# Designing a nanobody against an Anaerobacillus DUF2564 protein

The target is a DUF2564 family protein from Anaerobacillus.

Target sequence: MGSIPVEQAMLAIQQAKVAIQQGLKRTDSEQFSAVEKQLQQALQIIDDAKQKSSANEGQLLEQANVAVLDTIEQLQQTKLPPNLQNG

Starting nanobody, numbered sequentially along its chain: QVQLQESGGGLVQPGGSLRLSCSASGSIFSDYYMGWYRQALGKQRELVANIKPNGRIYYIDSVKGRFTISRDNAKNMVYLQMNSLKPEDTAVYFCNALLVRTTGPSLLKTYWGQGTQVTVSS

This is the structural model for those sequences.
């Protein structure tokens, strides 16, 4: 039996990555909001599961959390601020 | 709104240590997921570590056991202690703040610092 919170988080990550790869923009407001909501919900699901987790589930939840946060960053780059430059 | 300023980067030999600091200005610092990202030359920026409002901490696998993130909500500071540094850790390190909302037109809002360079080289 797989962990439902991890599976839900990975689905949200996959959907977000596909949308970003296909050129998701803020002008696609319905799709952007749906992806944003799924990633927000994934964060909450992981946090709730980690609070209740046994030791054997914790590593997968930690990896899922890192992946969700990384995917959120990728989504936010669709409106990259002009001053995020390295010099 | 939040403004972030990193410090503590520099040049260090492999096996060495550095401590990065990020000061935040603005209200409601304790409500933010605070994190560190890094961007190596020619690569996409990647998450390194994150600490939630409730204090829960997450790391990517490549830094686990070597890096420690912490926050001081009273001082509006977040830190990244980096031990056992490797050449692969060379990057510009960015402080990040993420506000997660349950309602409104934007559920996820992020703020970035300007970055601090970490170079691990013999």

All structures and binding outcomes here are computed predictions, not experimental measurements.

## Tyr33 to Phe

Tyr33, in the nanobody's CDR1, rests against the target's Leu43, and Phe removes only its hydroxyl. Computed binding goes down relative to the starting design. The candidate has no reliable modelled pose, so its contacts cannot be read, but the result suggests that the polar tip matters.

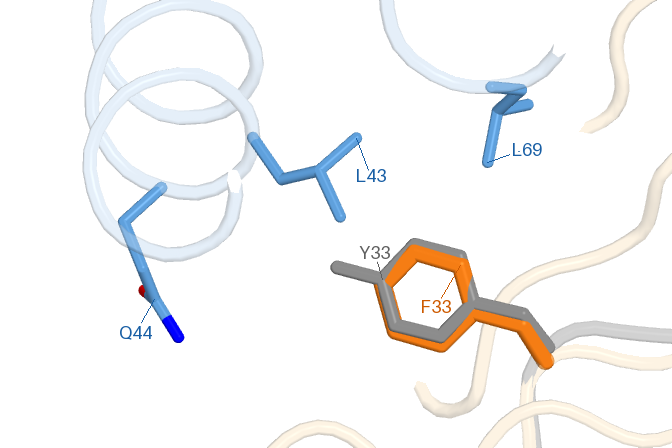
Tyr33 to Phe, with the old side chain gray, the new one orange, and target residues Leu43, Gln44 and Leu69 blue. Here and below, any dashes link polar atoms that lie close in one sampled model; the text counts only contacts that most of the models share.

## Asn50 to Val

Asn50 in CDR2 touches the target's Leu69, and Val offers that leucine a hydrophobic partner. The replacement is predicted to be harmful. No dependable pose emerges; perhaps the site needs the polar amide or has trouble fitting a branch near the backbone.

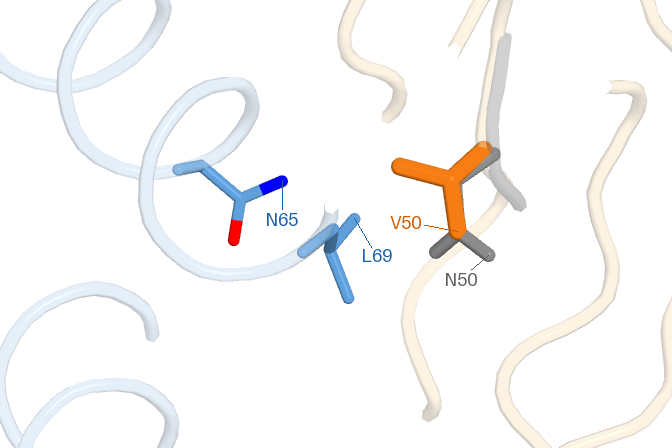
Asn50 to Val, overlaid on the earlier pose, with target Asn65 and Leu69.

## Thr102 to Asn

Thr102 in CDR3, which only grazes the target's Gln40, becomes the similarly polar Asn. This candidate comes out behind in the prediction. Its placement is uncertain, and so faint an original contact does not explain the loss.

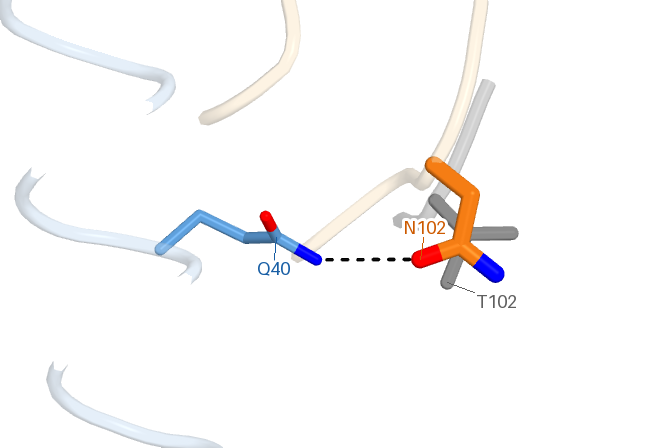
Thr102 to Asn beside target Gln40.

## Tyr58 to Leu

Tyr58 in CDR2 lies against the target's Glu62 and Asn65, and Leu swaps its ring for a smaller aliphatic group. Computed binding goes up, making this the best design so far.

Leu58 keeps both partners and adds target Val66, which suggests a better fit to this stretch of helix. Elsewhere, binder Leu47 gains a backbone hydrogen bond with target Asp70 and binder Leu107 meets target Gln40, while binder Arg56 leaves target Lys50.

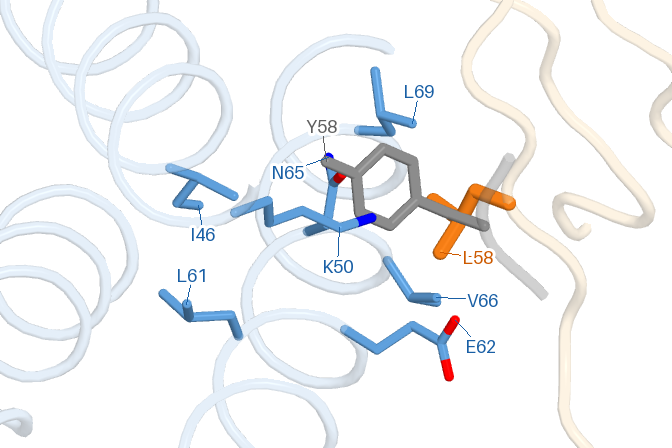
Tyr58 to Leu among target residues including Glu62, Asn65 and Val66.

## Asn50 to Met

With Leu58 carried forward, Asn50, next to the target's Leu69, becomes the longer, nonpolar Met. The change is computed to be strongly unfavorable. The complex cannot be modelled with confidence, but together with Val, this hints that hydrophobicity is a poor substitute for the small amide.

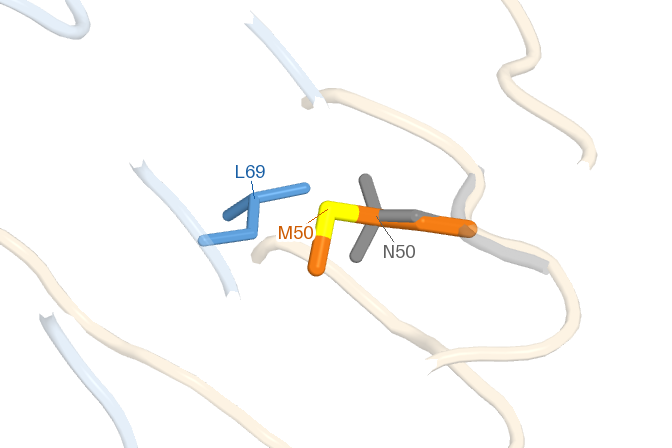
Asn50 to Met, overlaid on the earlier pose, with target Leu69.

## Thr110 to Gln

Thr110 in CDR3 leans on the target's Gln76, and Gln lengthens the side chain while keeping it polar. Computed binding goes down. Gln110 still touches the same residue and binder Arg56 regains target Lys50, so the contacts leave the drop unexplained.

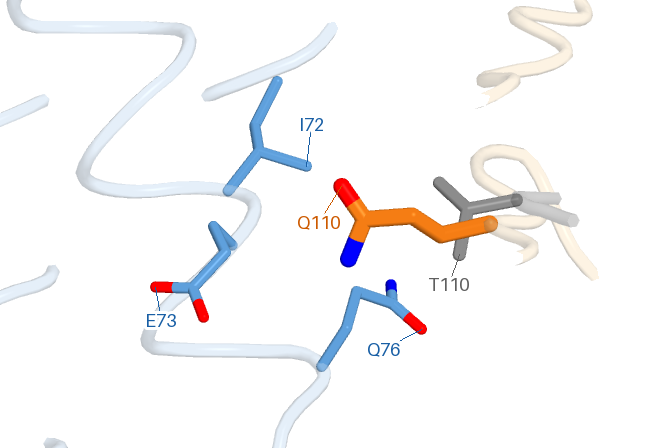
Thr110 to Gln with target Ile72, Glu73 and Gln76.

## Val100 to Leu

Val100 in CDR3 sits against the target's Gln40, and Leu adds a carbon. The prediction puts this candidate behind the best design so far.

Leu100 reaches target Leu43 as well as Gln40. However, binder Leu107 trades its packing on that glutamine for a backbone hydrogen bond, and binder Leu108 loses its backbone bond with target Glu36. The added bulk may unsettle the loop, outweighing a hydrogen bond gained between binder Asn54 and target Asp47.

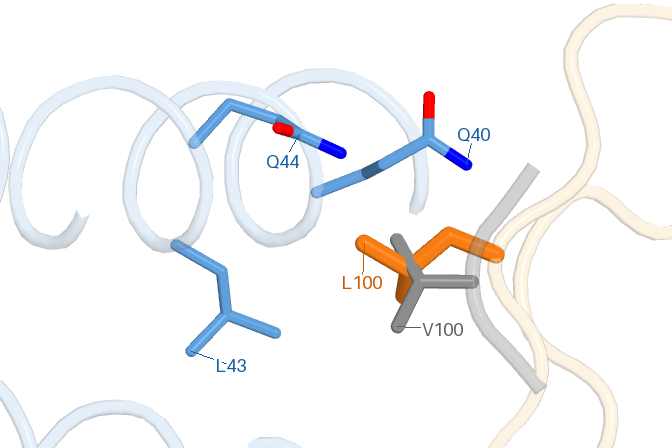
Val100 to Leu with target Gln40, Leu43 and Gln44.

## Leu58 to Asp

Binder Leu58, touching the target's Glu62, Asn65 and Val66, becomes the negatively charged Asp. Computed binding falls sharply. There is no trustworthy pose, but a carboxylate would plausibly repel that glutamate and give up the nonpolar contact with the valine.

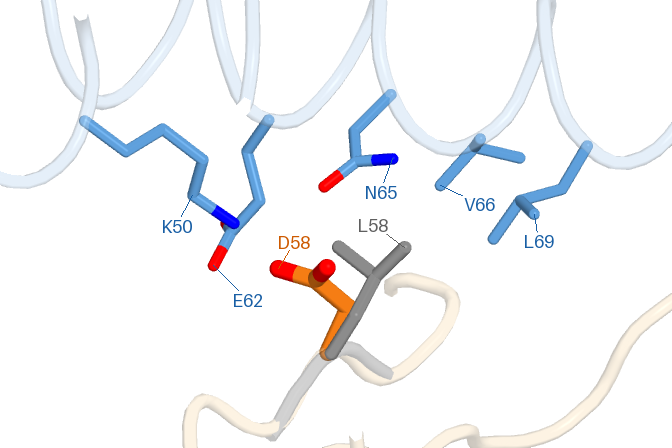
Leu58 to Asp, overlaid on the earlier pose, near target Glu62, Asn65 and Val66.

## Lys109 to Glu

Lys109 in CDR3 makes no lasting contact with the target, and Glu reverses its charge. The replacement is predicted to be helpful and joins Leu58 in the best design so far. Glu109 has no consistent partner either, so contacts do not account for the gain. An effect on loop shape or overall charge is possible.

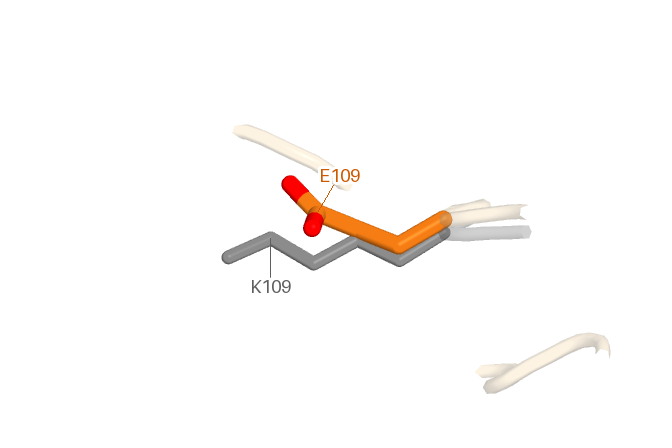
Lys109 to Glu, with no target residue close enough to draw.

## Lys52 to Leu

Lys52 in CDR2 forms a salt bridge with the target's Asp47, and Leu removes its charge. This is computed to be very unfavorable. No convincing pose is found, probably because a nonpolar side chain cannot pair with the aspartate.

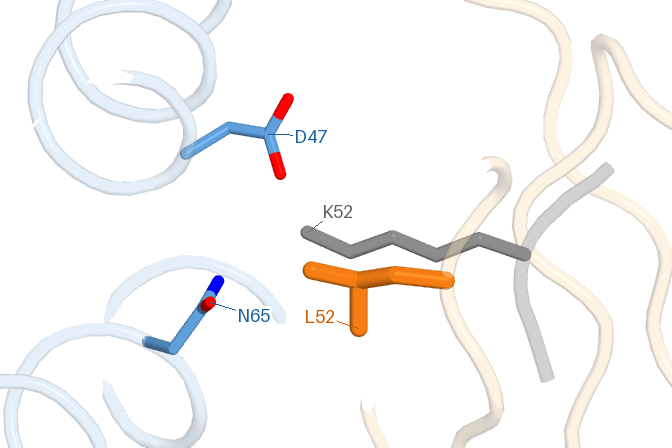
Lys52 to Leu with target Asp47 and Asn65.

## Asn50 to Asp

Binder Asn50, against the target's Leu69, becomes Asp, which has nearly the same shape but a negative charge. The candidate comes out far behind in the prediction. Its binding geometry is unresolved; with Val and Met also unfavorable, the position seems to need a side chain that is small, polar and neutral.

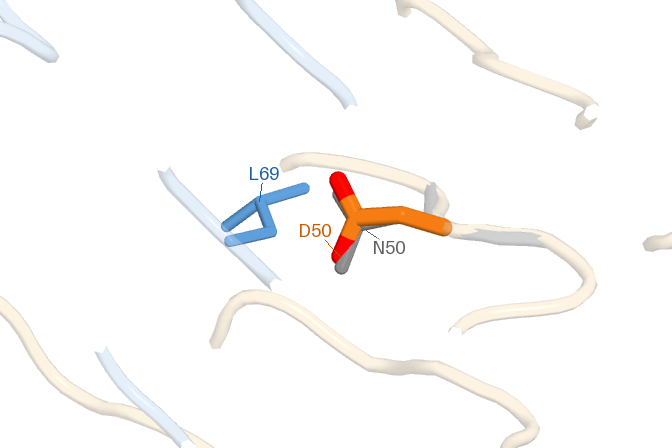
Asn50 to Asp, overlaid on the earlier pose, with target Leu69.

## Thr110 to His

His puts a ring where binder Thr110 meets the target's Gln76. The replacement is predicted to be harmful.

His110 keeps that contact and adds target Ile72, and binder Trp112 gains a hydrogen bond to target Gln76. Meanwhile, binder Leu98 and Ile60 lose target Ile72 and Val66, respectively. Since Gln also lost ground, compact Thr may simply fit better among its neighbors.

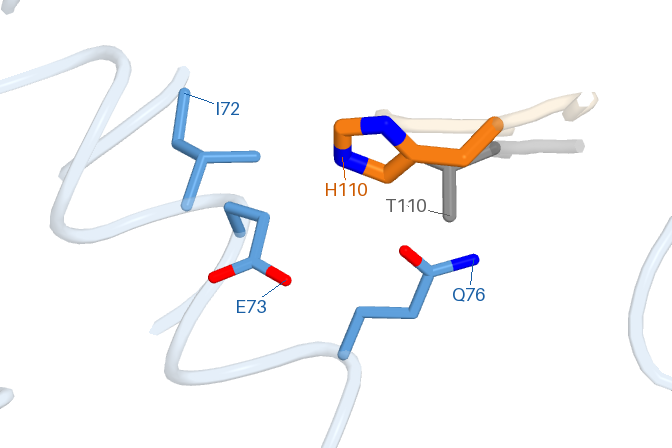
Thr110 to His with target Ile72, Glu73 and Gln76.

## Ser106 to Pro

Ser106 in CDR3, lightly brushing the target's Glu36 and Lys79, becomes Pro. Computed binding goes down steeply, and the nanobody cannot be placed reliably. Proline restricts the backbone and removes both its NH and the serine hydroxyl, which may distort the adjoining segment that grips the target.

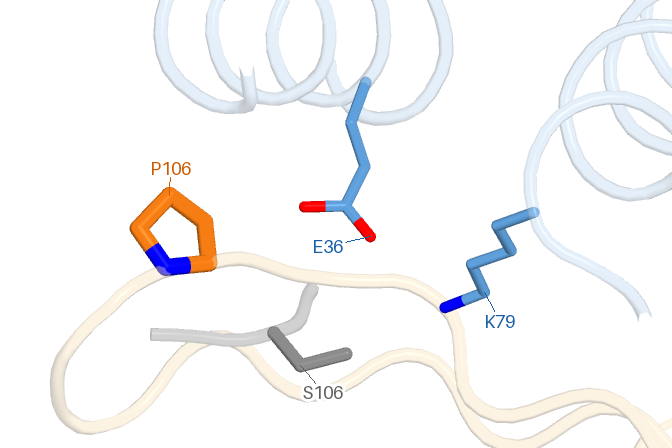
Ser106 to Pro, overlaid on the earlier pose, with target Glu36 and Lys79.

## Tyr33 to Gly

Gly removes the whole side chain that binder Tyr33 sets against the target's Leu43. This is predicted to be very harmful. No reliable pose results, but a larger penalty than with Phe suggests that bulk matters as well as the hydroxyl. Glycine may also loosen CDR1.

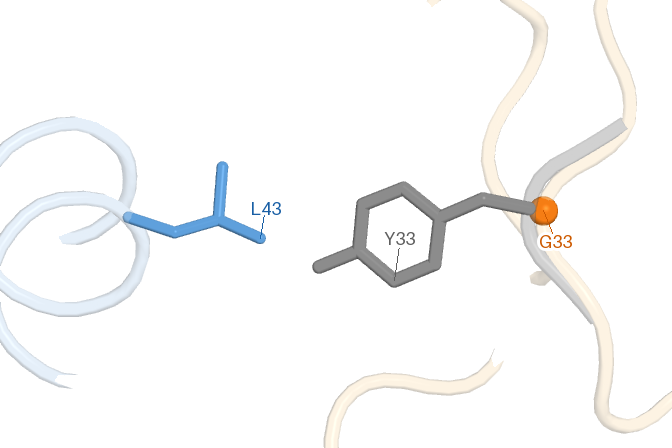
Tyr33 to Gly, overlaid on the earlier pose, with target Leu43.

## Leu58 to Tyr

Binder Leu58, against the target's Glu62, Asn65 and Val66, returns to Tyr, now with Glu109 present. The reversal is computed to be unfavorable. Contact with target Val66 disappears, although binder Asn54 gains a hydrogen bond to target Asp47 and binder Tyr59 a backbone bond with target Glu62. This supports a better local fit for Leu.

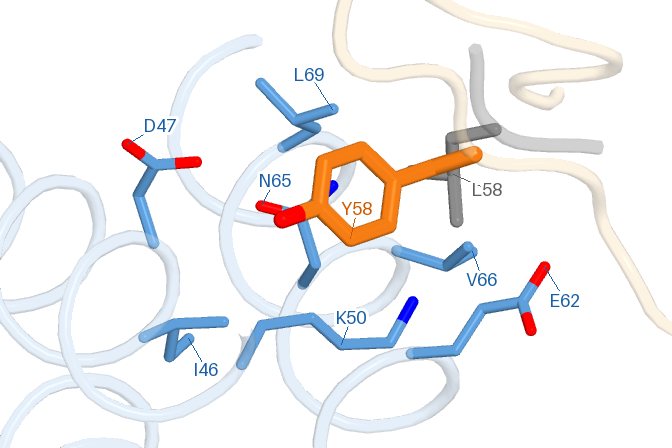
Leu58 to Tyr among target residues including Glu62, Asn65 and Val66.

## Leu108 to Phe

Leu108 in CDR3 nestles among the target's Glu36, Gln40 and Ile72, with a backbone hydrogen bond to the glutamate. Phe supplies a larger, flat side chain. Computed binding goes up, and Phe108 is carried forward with Leu58 and Glu109.

Phe108 keeps that packing and also reaches target Leu39, probably filling the space between the helices more fully. Its backbone hydrogen bonding moves to target Gln76 and Lys79. In addition, binder Tyr33 meets target Leu69, binder Thr102 forms a backbone bond with target Lys37, and binder Thr110 hydrogen bonds to target Glu73.

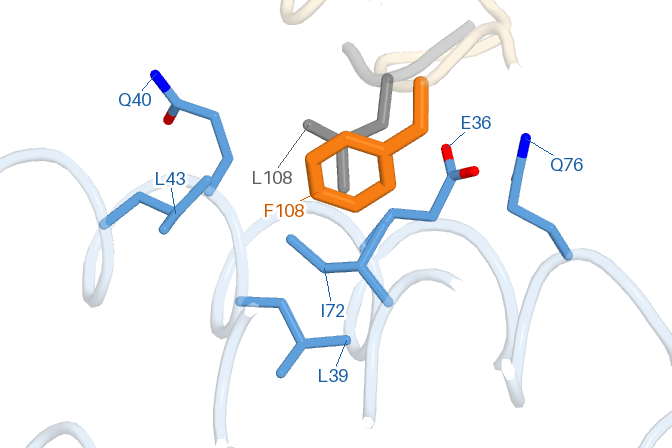
Leu108 to Phe among target residues including Glu36, Leu39, Gln40 and Ile72.

## Tyr33 to Arg

Binder Tyr33, now against the target's Leu69, becomes the positively charged Arg. Computed binding is about unchanged, and the best design so far keeps Tyr.

Arg33 touches target Leu43 and forms a salt bridge with target Asp47, while binder Arg56 loses its own bridge there. Binder Phe108 and Thr110 also lose their bonds to target Lys79 and Glu73, so gains and losses may cancel. Unlike Phe and Gly, Arg shares tyrosine's combination of length and a polar tip.

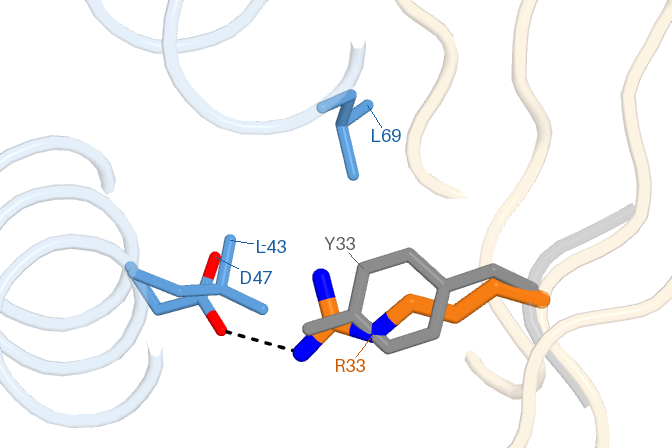
Tyr33 to Arg with target Leu43, Asp47 and Leu69.

## Leu58 to Trp

Trp places a large double ring where binder Leu58 meets the target's Glu62, Asn65 and Val66. The candidate comes out behind in the prediction.

Trp58 keeps target Glu62 and Val66 but loses Asn65. In the nanobody framework, Leu47 parts from target Val66 and Leu69, and Tyr37 from target Glu73. Reaching the valine is apparently not enough if the ring holds neighboring residues away.

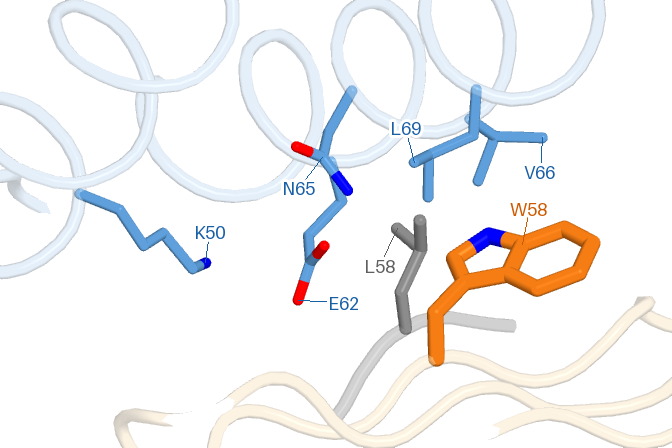
Leu58 to Trp near target Glu62, Asn65, Val66 and Leu69.

## Lys52 to Asn

Binder Lys52 pairs with the target's Asp47 but also lies near the like-charged target Lys50. Asn is shorter and neutral. The replacement is computed to be strongly unfavorable.

The nanobody shifts, and Asn52 touches and hydrogen bonds to target Asp70. Binder Arg56 loses its bridge to target Asp47, while binder Tyr33 and Val100 lose target Leu69 and Leu43. Taken with the Leu result, this suggests that the lysine's charge and reach anchor the pose.

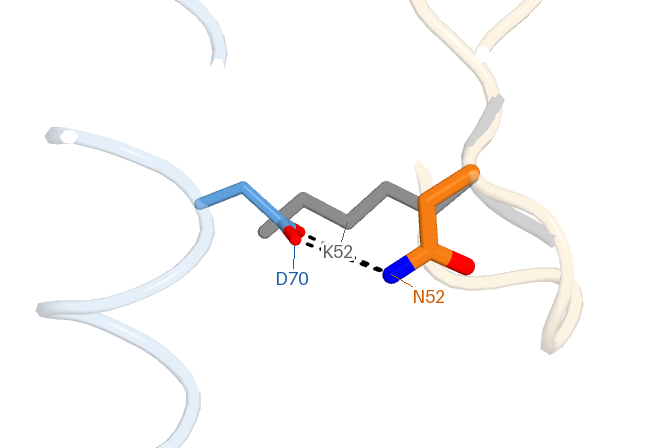
Lys52 to Asn, with the old binder overlaid on the new pose beside target Asp70.

## The best design overall

The best design combines Tyr58 to Leu, Lys109 to Glu and Leu108 to Phe. It comes out far ahead of the start in the prediction, with a confidently modelled interface.

Final sequence: QVQLQESGGGLVQPGGSLRLSCSASGSIFSDYYMGWYRQALGKQRELVANIKPNGRILYIDSVKGRFTISRDNAKNMVYLQMNSLKPEDTAVYFCNALLVRTTGPSLFETYWGQGTQVTVSS

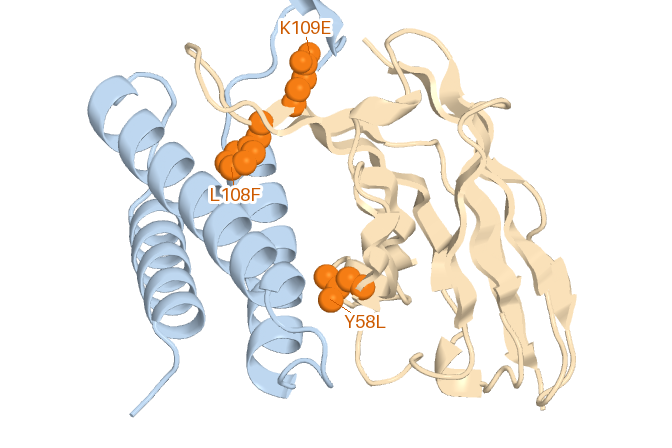
The whole final complex, with the target pale blue, the binder pale orange and the side chains that differ from the start as orange spheres.

## What this target wants from a binder

The predictions favor closely fitted hydrophobic side chains alongside a charged anchor. In CDR2, that means Lys52 paired with target Asp47, supported by binder Asn54 and Arg56. Binder position 58 does best with a medium aliphatic residue, Leu, and position 50 with the small, neutral amide of Asn. In CDR1, position 33 appears to need length and a polar end, as in Tyr or Arg.

In CDR3, the predictions favor aromatic Phe108 against target Leu39 and Ile72, compact Val100 and Thr110, and Glu over Lys at 109, although that residue has no steady partner. The modelled interface also uses the framework: Leu47 and Ile60 cover target Val66, Tyr37 and Trp112 meet target Glu73, and Lys64 pairs with target Glu62. These framework positions were not varied.

The largest predicted penalties argue against removing the binder's charge at 52, and against Asp at 50 or 58, Met at 50, Gly at 33 and Pro at 106. Extra bulk at 58, 100 or 110 is also disfavored, even when the larger side chain gains a contact of its own.